Residue replacements in a minibinder against cytochrome c

The target was cytochrome c from Paenibacillus.

Target sequence: MNAESIVKANCISCHGDTLDGRGAANKNLQKVGAKLSKDQIANQINNGGNGMPGFKGKLKPEEVTAVADWLAAKK

Starting binder sequence: SNYHYYLLYQIKYSLRELERRRGKMTKKMRRLIREIEEYAEKLSEKKMEQFLDIVSDTADYIIDKSPEKAENDLENALMAAKNLL

Predicted complex (target, then binder):
């Protein structure tokens, strides 16, 4: 599964087309790999929190892994 | 409290503006919007503040998107409301 396609389908309405957070610094994902490990990112995607939906049950584990890998590379 | 009511009004206003600005809504979109409103009514004041941000962002973003994208983003907003309960 293509991580970028999953992000475009599920994440950019809140995080922005460029992942800039759409004016909220706490939603900016452009350097998230410098702040969080891949496992921490996957946990956030699965469980949500602070208003972010949890995607466990909507995204398959391999899709969450692919997105977390892709985001973890952003430093 | 009056602030709780104000927040709920703002959530509903955002969804009404989406309907007005987009013009054409699928049956699924209308159903999702009603469900979002129902779950939002159940939220505490603090969680409703967090949810207003999500609804605002989603509604503004999907005005010009395909029905499939808009439906998926509304589903994700509904999931967020359920997670906040």
């Amino acid at each position: 599964m293509n991580a970028e396609s999953i992000v475009k389908a599920n994440c950019i309405s809140c995080h922005g087309d460029t992942l800039d957070g759409r004016g909220a610094a706490n939603k900016n994902l452009q350097k998230v790999g410098a702040k969080l490990s891949k496992d921490q990112i996957a946990n956030q995607i699965n469980n949500g929190g602070n208003g972010m939906p949890g995607f466990k049950g909507k995204l398959k584990p391999e899709e969450v892994t692919a997105v977390a890998d892709w985001l973890a590379a952003k430093k | 409290s009056n602030y709780h009511y104000y927040l709920l009004y703002q959530i509903k206003y955002s969804l009404r503006e989406l309907e007005r600005r987009r013009g054409k809504m699928t049956k699924k979109m209308r159903r999702l919007i009603r469900e979002i409103e129902e779950y939002a009514e159940k939220l505490s004041e603090k969680k409703m503040e967090q949810f207003l941000d999500i609804v605002s962002d989603t509604a503004d973003y999907i005005i010009d998107k395909s029905p499939e994208k808009a439906e998926n983003d509304l589903e994700n907003a509904l999931m967020a409301a359920k997670n906040l309960l």

All structures and binding outcomes described here were computed, and none was measured in an experiment.

1. The first design introduced T58Q into helix 3 of the starting binder, where the threonine just grazed target C14. Predicted binding was greatly reduced, and the starting sequence remained the incumbent. The variant had no reliable placement on the target, so its contacts could not be read. The longer glutamine may have fitted poorly among the surrounding residues of this particular binder.

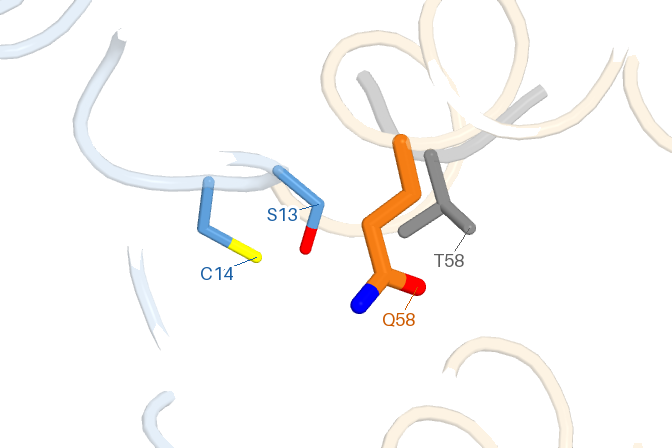
T58Q near target S13 and C14, with the old side chain gray, the new one orange and target residues blue. These views use one predicted model apiece and draw its polar contacts as dashes; the text follows the consensus of the predictions, so the two can differ.

2. I33V/N83S changed a helix 2 isoleucine without a stable target contact and a helix 4 asparagine that hydrogen-bonded to the backbone of target M52. The pair was predicted to be tolerated but was not kept. S83 only brushed target M52 and P53, while binder D57 gained packing against target R22. The lost hydrogen bond was apparently dispensable or compensated for.

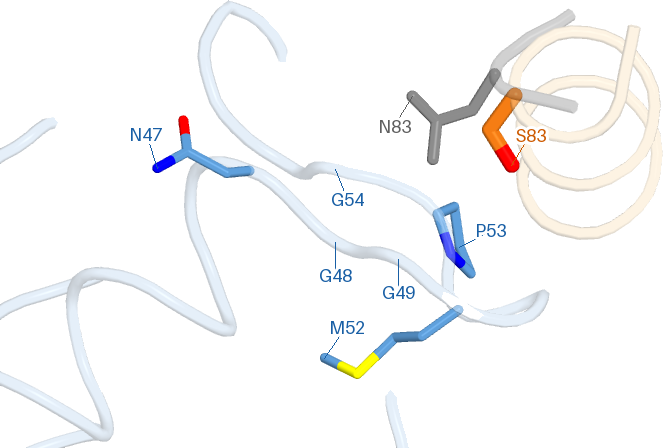
N83S with target N47, G48, G49, M52, P53 and G54.

3. L84F replaced a helix 4 leucine that rested against target G51. This design came out far behind the incumbent in the prediction, with no dependable bound arrangement. Packing against glycine means approaching the backbone closely, which may have left little room for a rigid aromatic ring.

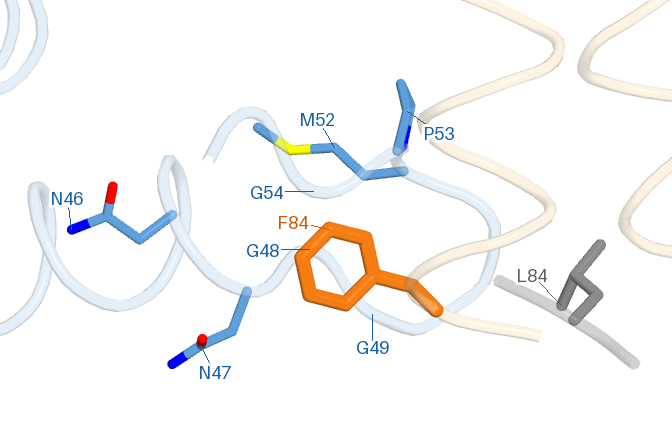
L84F laid onto the earlier design's pose, with target N46 to G49 and M52 to G54.

4. D73Q exchanged the helix 4 aspartate lying against target S13 for a longer, neutral amide. Predicted affinity decreased sharply, and the replacement was dropped. The modelled complex was too uncertain to show whether length or charge was responsible.

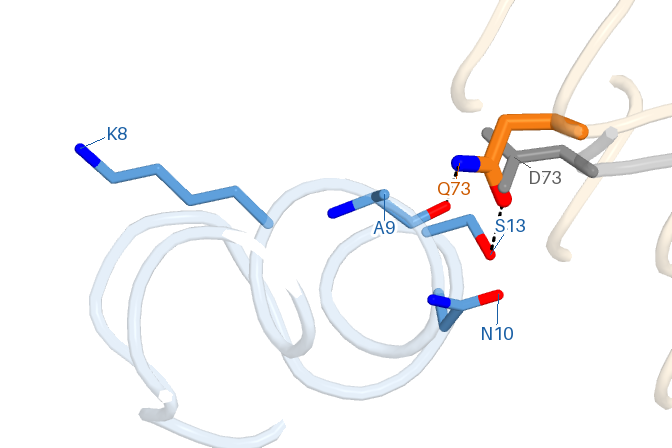
D73Q beside target K8, A9, N10 and S13.

5. N72G/E75S altered two polar residues of helix 4. N72 had hydrogen-bonded to target N10, K58 and the A9 backbone, and E75 had formed a salt bridge with the same lysine. The pair was predicted to be severely damaging, and no trustworthy pose emerged. Glycine and serine probably could not sustain that network, and glycine also tends to destabilize helices, but their effects were not separated.

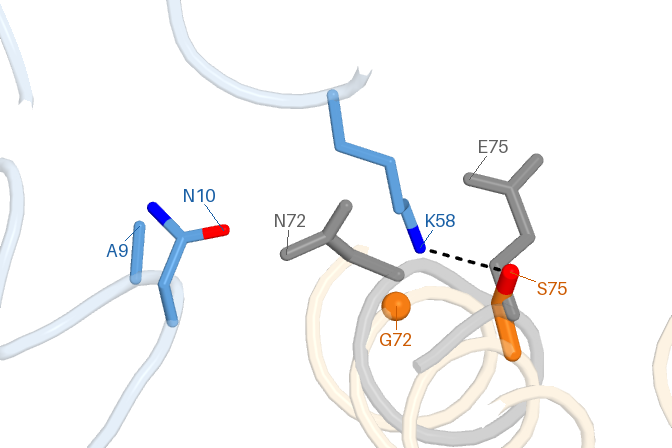
N72G/E75S with target A9, N10 and K58.

6. In D73G/A80L, also on helix 4, the original residues had touched target S13 and P53, respectively. Predicted binding was much reduced, leaving the starting binder as the incumbent. The variant could not be positioned with confidence. Losing the aspartate, loosening the helix with glycine or fitting a branched leucine beside the proline could each have contributed.

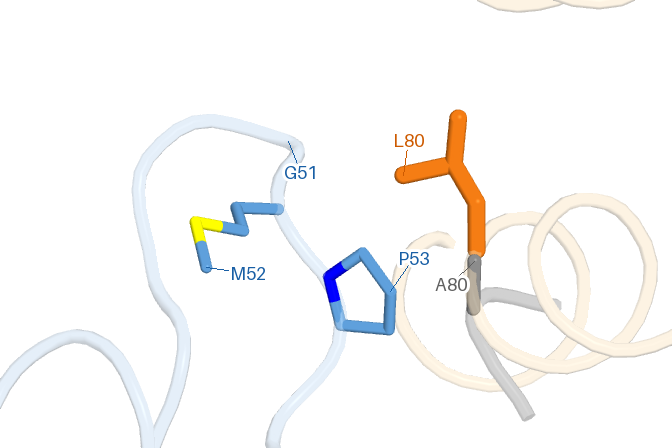
A80L near target G51, M52 and P53.

7. I54V/D57Y/A80Y involved both helices 3 and 4. I54 had packed against target G51 and A80 against target P53, while D57 had made a backbone hydrogen bond with target R22 and a salt bridge with target K27. The combination was predicted to strengthen binding and became the incumbent. The binder shifted, bringing V54 onto target C14 and Y57 onto target S13 and R22, with Y80 only skimming the surface. The salt bridge to R22 passed from binder D60 to D53, and binder Y61 lost its R22 packing and its hydrogen bond to target D17. Binder N83 now engaged target P53 and the G51 backbone. Tyrosine's broad ring plausibly suited the flat end of the arginine, although no single replacement could be credited.

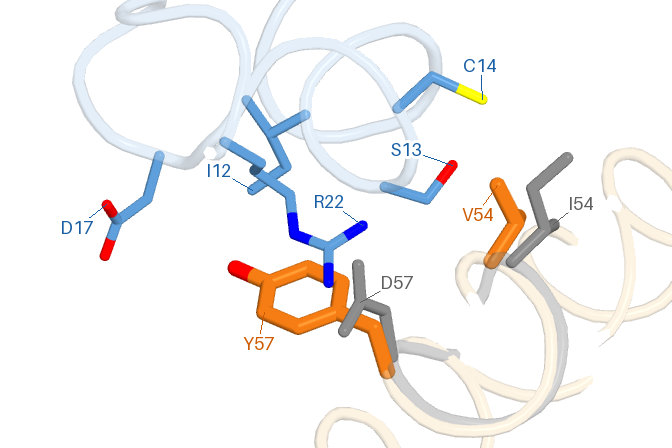
D57Y and I54V with target I12, S13, C14, D17 and R22, the old binder laid onto the new pose.

8. D53Q removed the charge from the helix 3 aspartate now paired with target R22. Predicted affinity decreased, so D53 stayed. The glutamine made a backbone hydrogen bond with R22 but no salt bridge, suggesting that a neutral polar group could not substitute for the attraction between opposite charges.

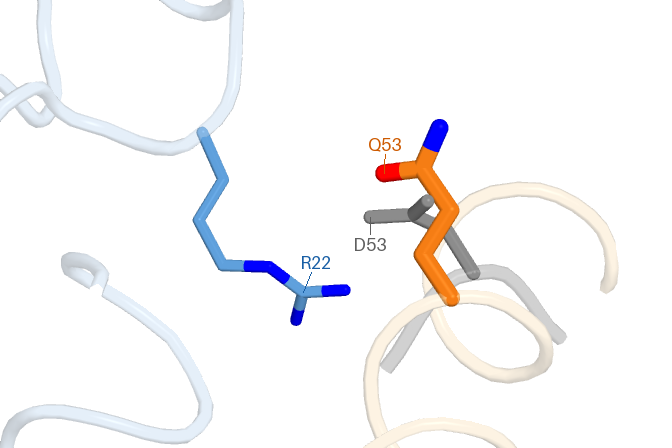
D53Q beside target R22.

9. Y57E/N72H/N83F changed contacts across the interface. Y57 had lain against target S13 and R22, N72 had hydrogen-bonded to target K58 and the A9 backbone, and N83 had met target G51 and P53. The design fell far behind in the prediction and had no well-defined pose. Lost ring packing and lost amide hydrogen bonds were both plausible causes.

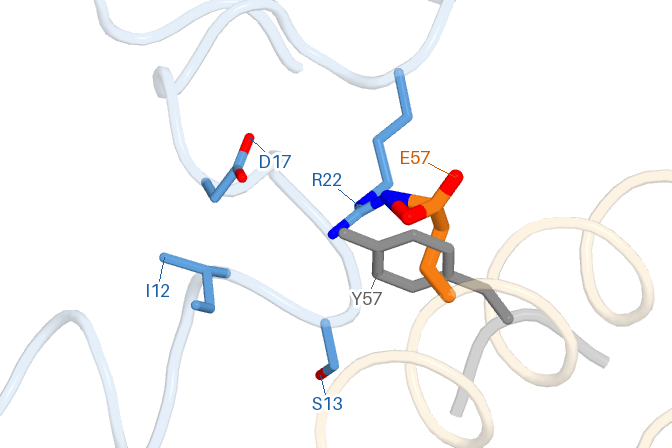
Y57E among target I12, S13, D17 and R22.

10. E75D shortened the helix 4 side chain that formed a salt bridge with target K58. Predicted binding was essentially unchanged, and the incumbent kept its glutamate. Aspartate made the same bridge, probably because a flexible lysine can reach a carboxylate at either length.

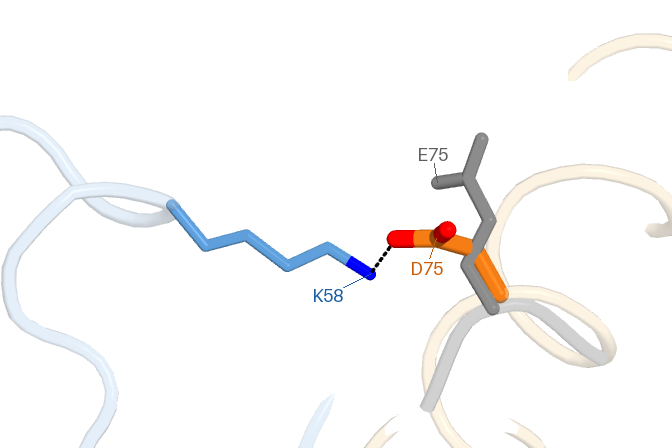
E75D opposite target K58.

11. E75W put a large aromatic residue in place of that same acidic partner of target K58. It was predicted to weaken binding greatly, and no credible bound structure resulted. Read alongside E75D, this suggested a need for negative charge here, although tryptophan's bulk may also have interfered.

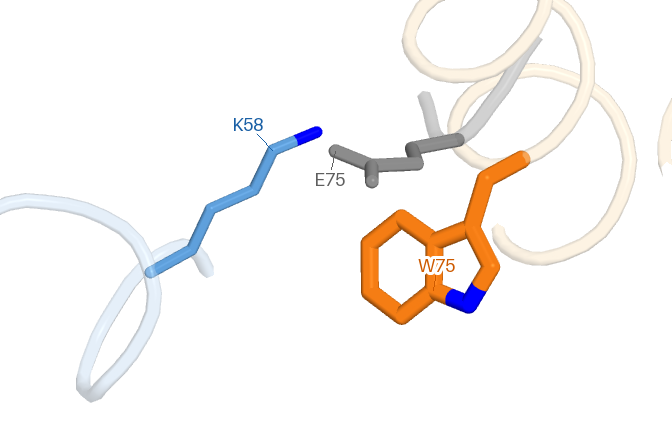
E75W opposite target K58.

12. K69Y replaced a helix 4 lysine that had hydrogen-bonded to the backbone of target K8 and A9 at the start but had no persistent contact in the incumbent. Predicted binding was improved, and this design became the incumbent. Y69 packed against target A9. The likely benefit was that a ring covered the small nonpolar alanine where the mobile lysine had offered little.

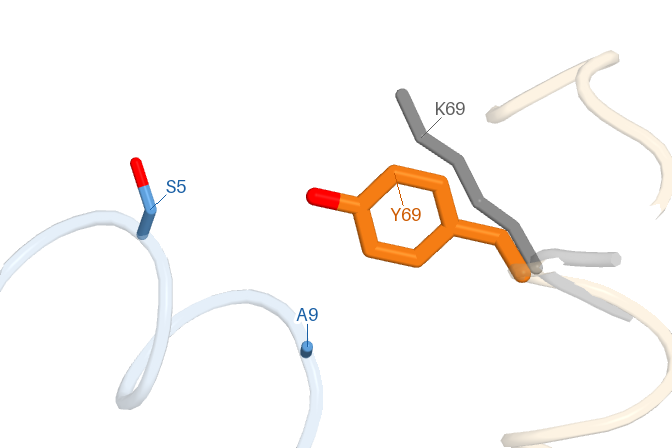
K69Y near target S5 and A9.

13. V54Y/N83S enlarged the valine that by now touched target S13 and C14, and shortened the asparagine that met target P53 and the G51 backbone. The design came out about level in the prediction and was not carried forward. In a shifted pose, Y54 lay against target C14 and P53, while S83 had no lasting contact. Binder D53 lost its salt bridge, and binder Y57 traded contacts with target S13 and D17 for K27 packing and a backbone hydrogen bond with R22. Gains and losses may have cancelled.

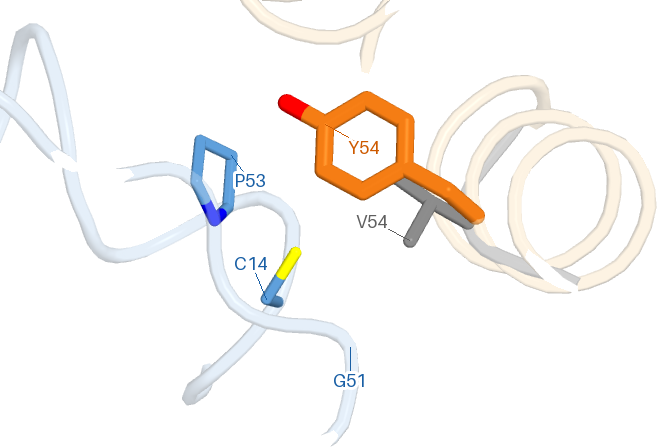
V54Y with target C14, G51 and P53, the old binder laid onto the new pose.

14. T58Q/I62Y changed helix 3, where T58 lightly touched target S13 and I62 packed against target I12 and S13. The pair was predicted to be advantageous and joined the incumbent. Local contacts did not explain this, since Q58 still only grazed S13 and Y62 made no consistent contact. The benefit may have been indirect: binder Y57 gained packing with target I12, N72 a hydrogen bond to target N10, and E75 packing with target K58, although V54 left S13. T58Q alone had been very damaging in the first prediction, so its effect apparently depended on the pose or its neighbours.

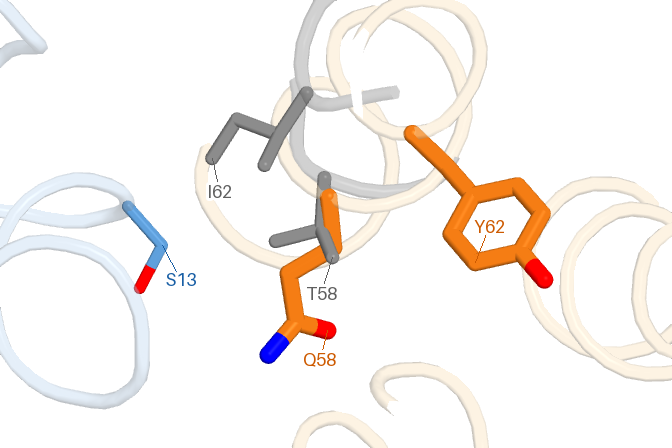
I62Y and T58Q near target S13, the old binder laid onto the new pose.

15. Y57D restored the starting aspartate in place of a tyrosine that packed against target I12, S13 and R22 and hydrogen-bonded to the D17 backbone. Predicted affinity decreased steeply, and the tyrosine stayed. D57 contacted only R22, through packing and a salt bridge. Elsewhere, binder Y61 lost its packing with target D17, N72 its bond to target N10, and E75 its bridge to target K58. A charge pair seemingly could not replace a ring that spanned several residues and perhaps steadied the whole interface.

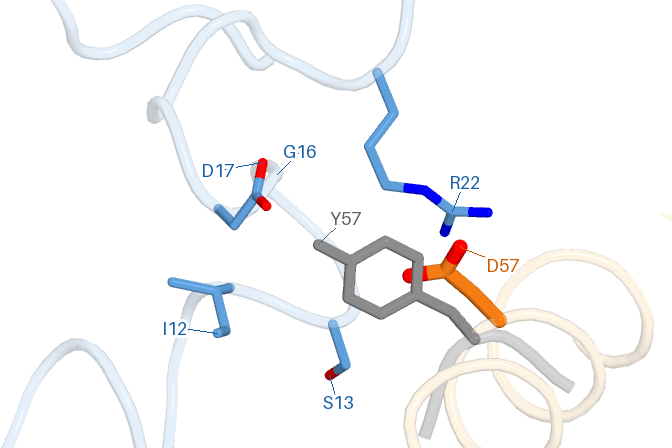
Y57D with target I12, S13, G16, D17 and R22.

16. Y57D/D73Q/N83S removed the same tyrosine along with D73, now only glancing off target A9, and N83, the partner of target G51 and P53. Predicted binding was far poorer than the incumbent's. D57 formed a salt bridge with target R22, Q73 hydrogen-bonded to the A9 backbone, and S83 preserved the asparagine's contacts. Binder Y61 and N72 again lost their links to target D17 and N10. Given the previous design, losing the tyrosine was probably enough to account for the result.

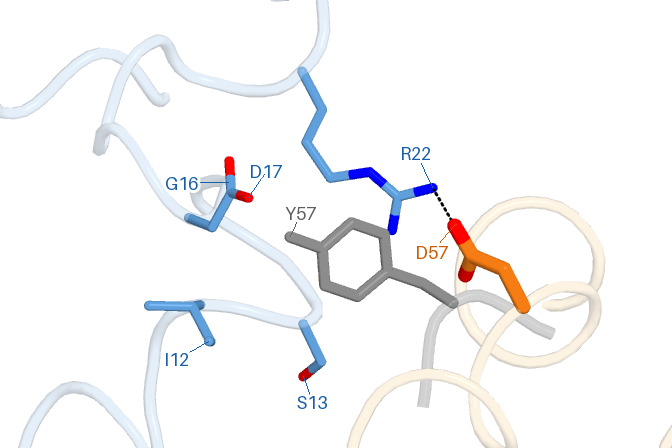
Y57D, from the triple replacement, with target I12, S13, G16, D17 and R22.

17. D73W placed tryptophan where the aspartate had made only marginal contact with target A9. It was predicted to weaken binding, and the incumbent stood. W73 found no stable partner, although binder Q58 and Y62 gained hydrogen bonds to target S13 and the K8 backbone, respectively. These contacts left the decline unexplained.

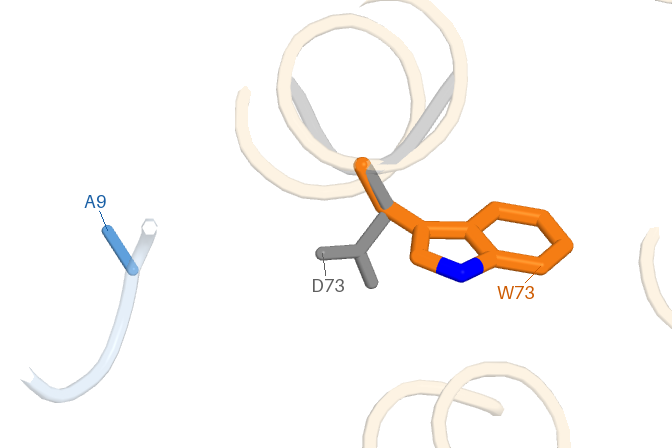
D73W near target A9.

The best binder overall was design 14, which carried I54V/D57Y/T58Q/I62Y/K69Y/A80Y. It came out far ahead of the starting binder in the prediction, with a confidently modelled interface.

Final binder sequence: SNYHYYLLYQIKYSLRELERRRGKMTKKMRRLIREIEEYAEKLSEKKMEQFLDVVSYQADYYIDKSPEYAENDLENALMYAKNLL

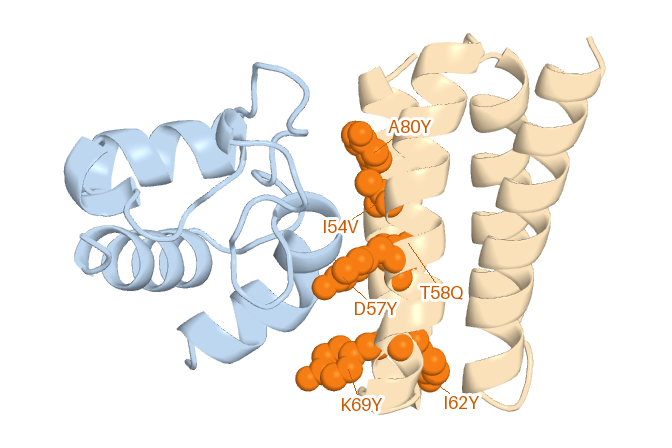
The whole final complex, with the target pale blue, the binder pale orange and side chains that differ from the start as orange spheres.

On binder helix 3, the predictions favored tyrosine at 57, spanning target I12, S13, D17 and R22, and an acidic residue at 53 to pair with that arginine. V54 against target C14 and Y61 against target I12 and D17 completed this face, although position 61 was never varied.

On helix 4, they favored tyrosine at 69 over target A9 and a carboxylate of either length at 75 for target K58. Binder N72 and N76 supplied amide hydrogen bonds to target N10 and K58, and M79 gave nonpolar packing against target P53, F55 and K58, though none of these was tested alone. Position 83 seemed less demanding, accepting serine in two combinations.

The predictions argued against removing the ring at binder position 57, neutralizing 53 or 75, or, in the starting pose, putting phenylalanine at 84. They also favored keeping D73, since every design that replaced it fell behind despite its modest contacts.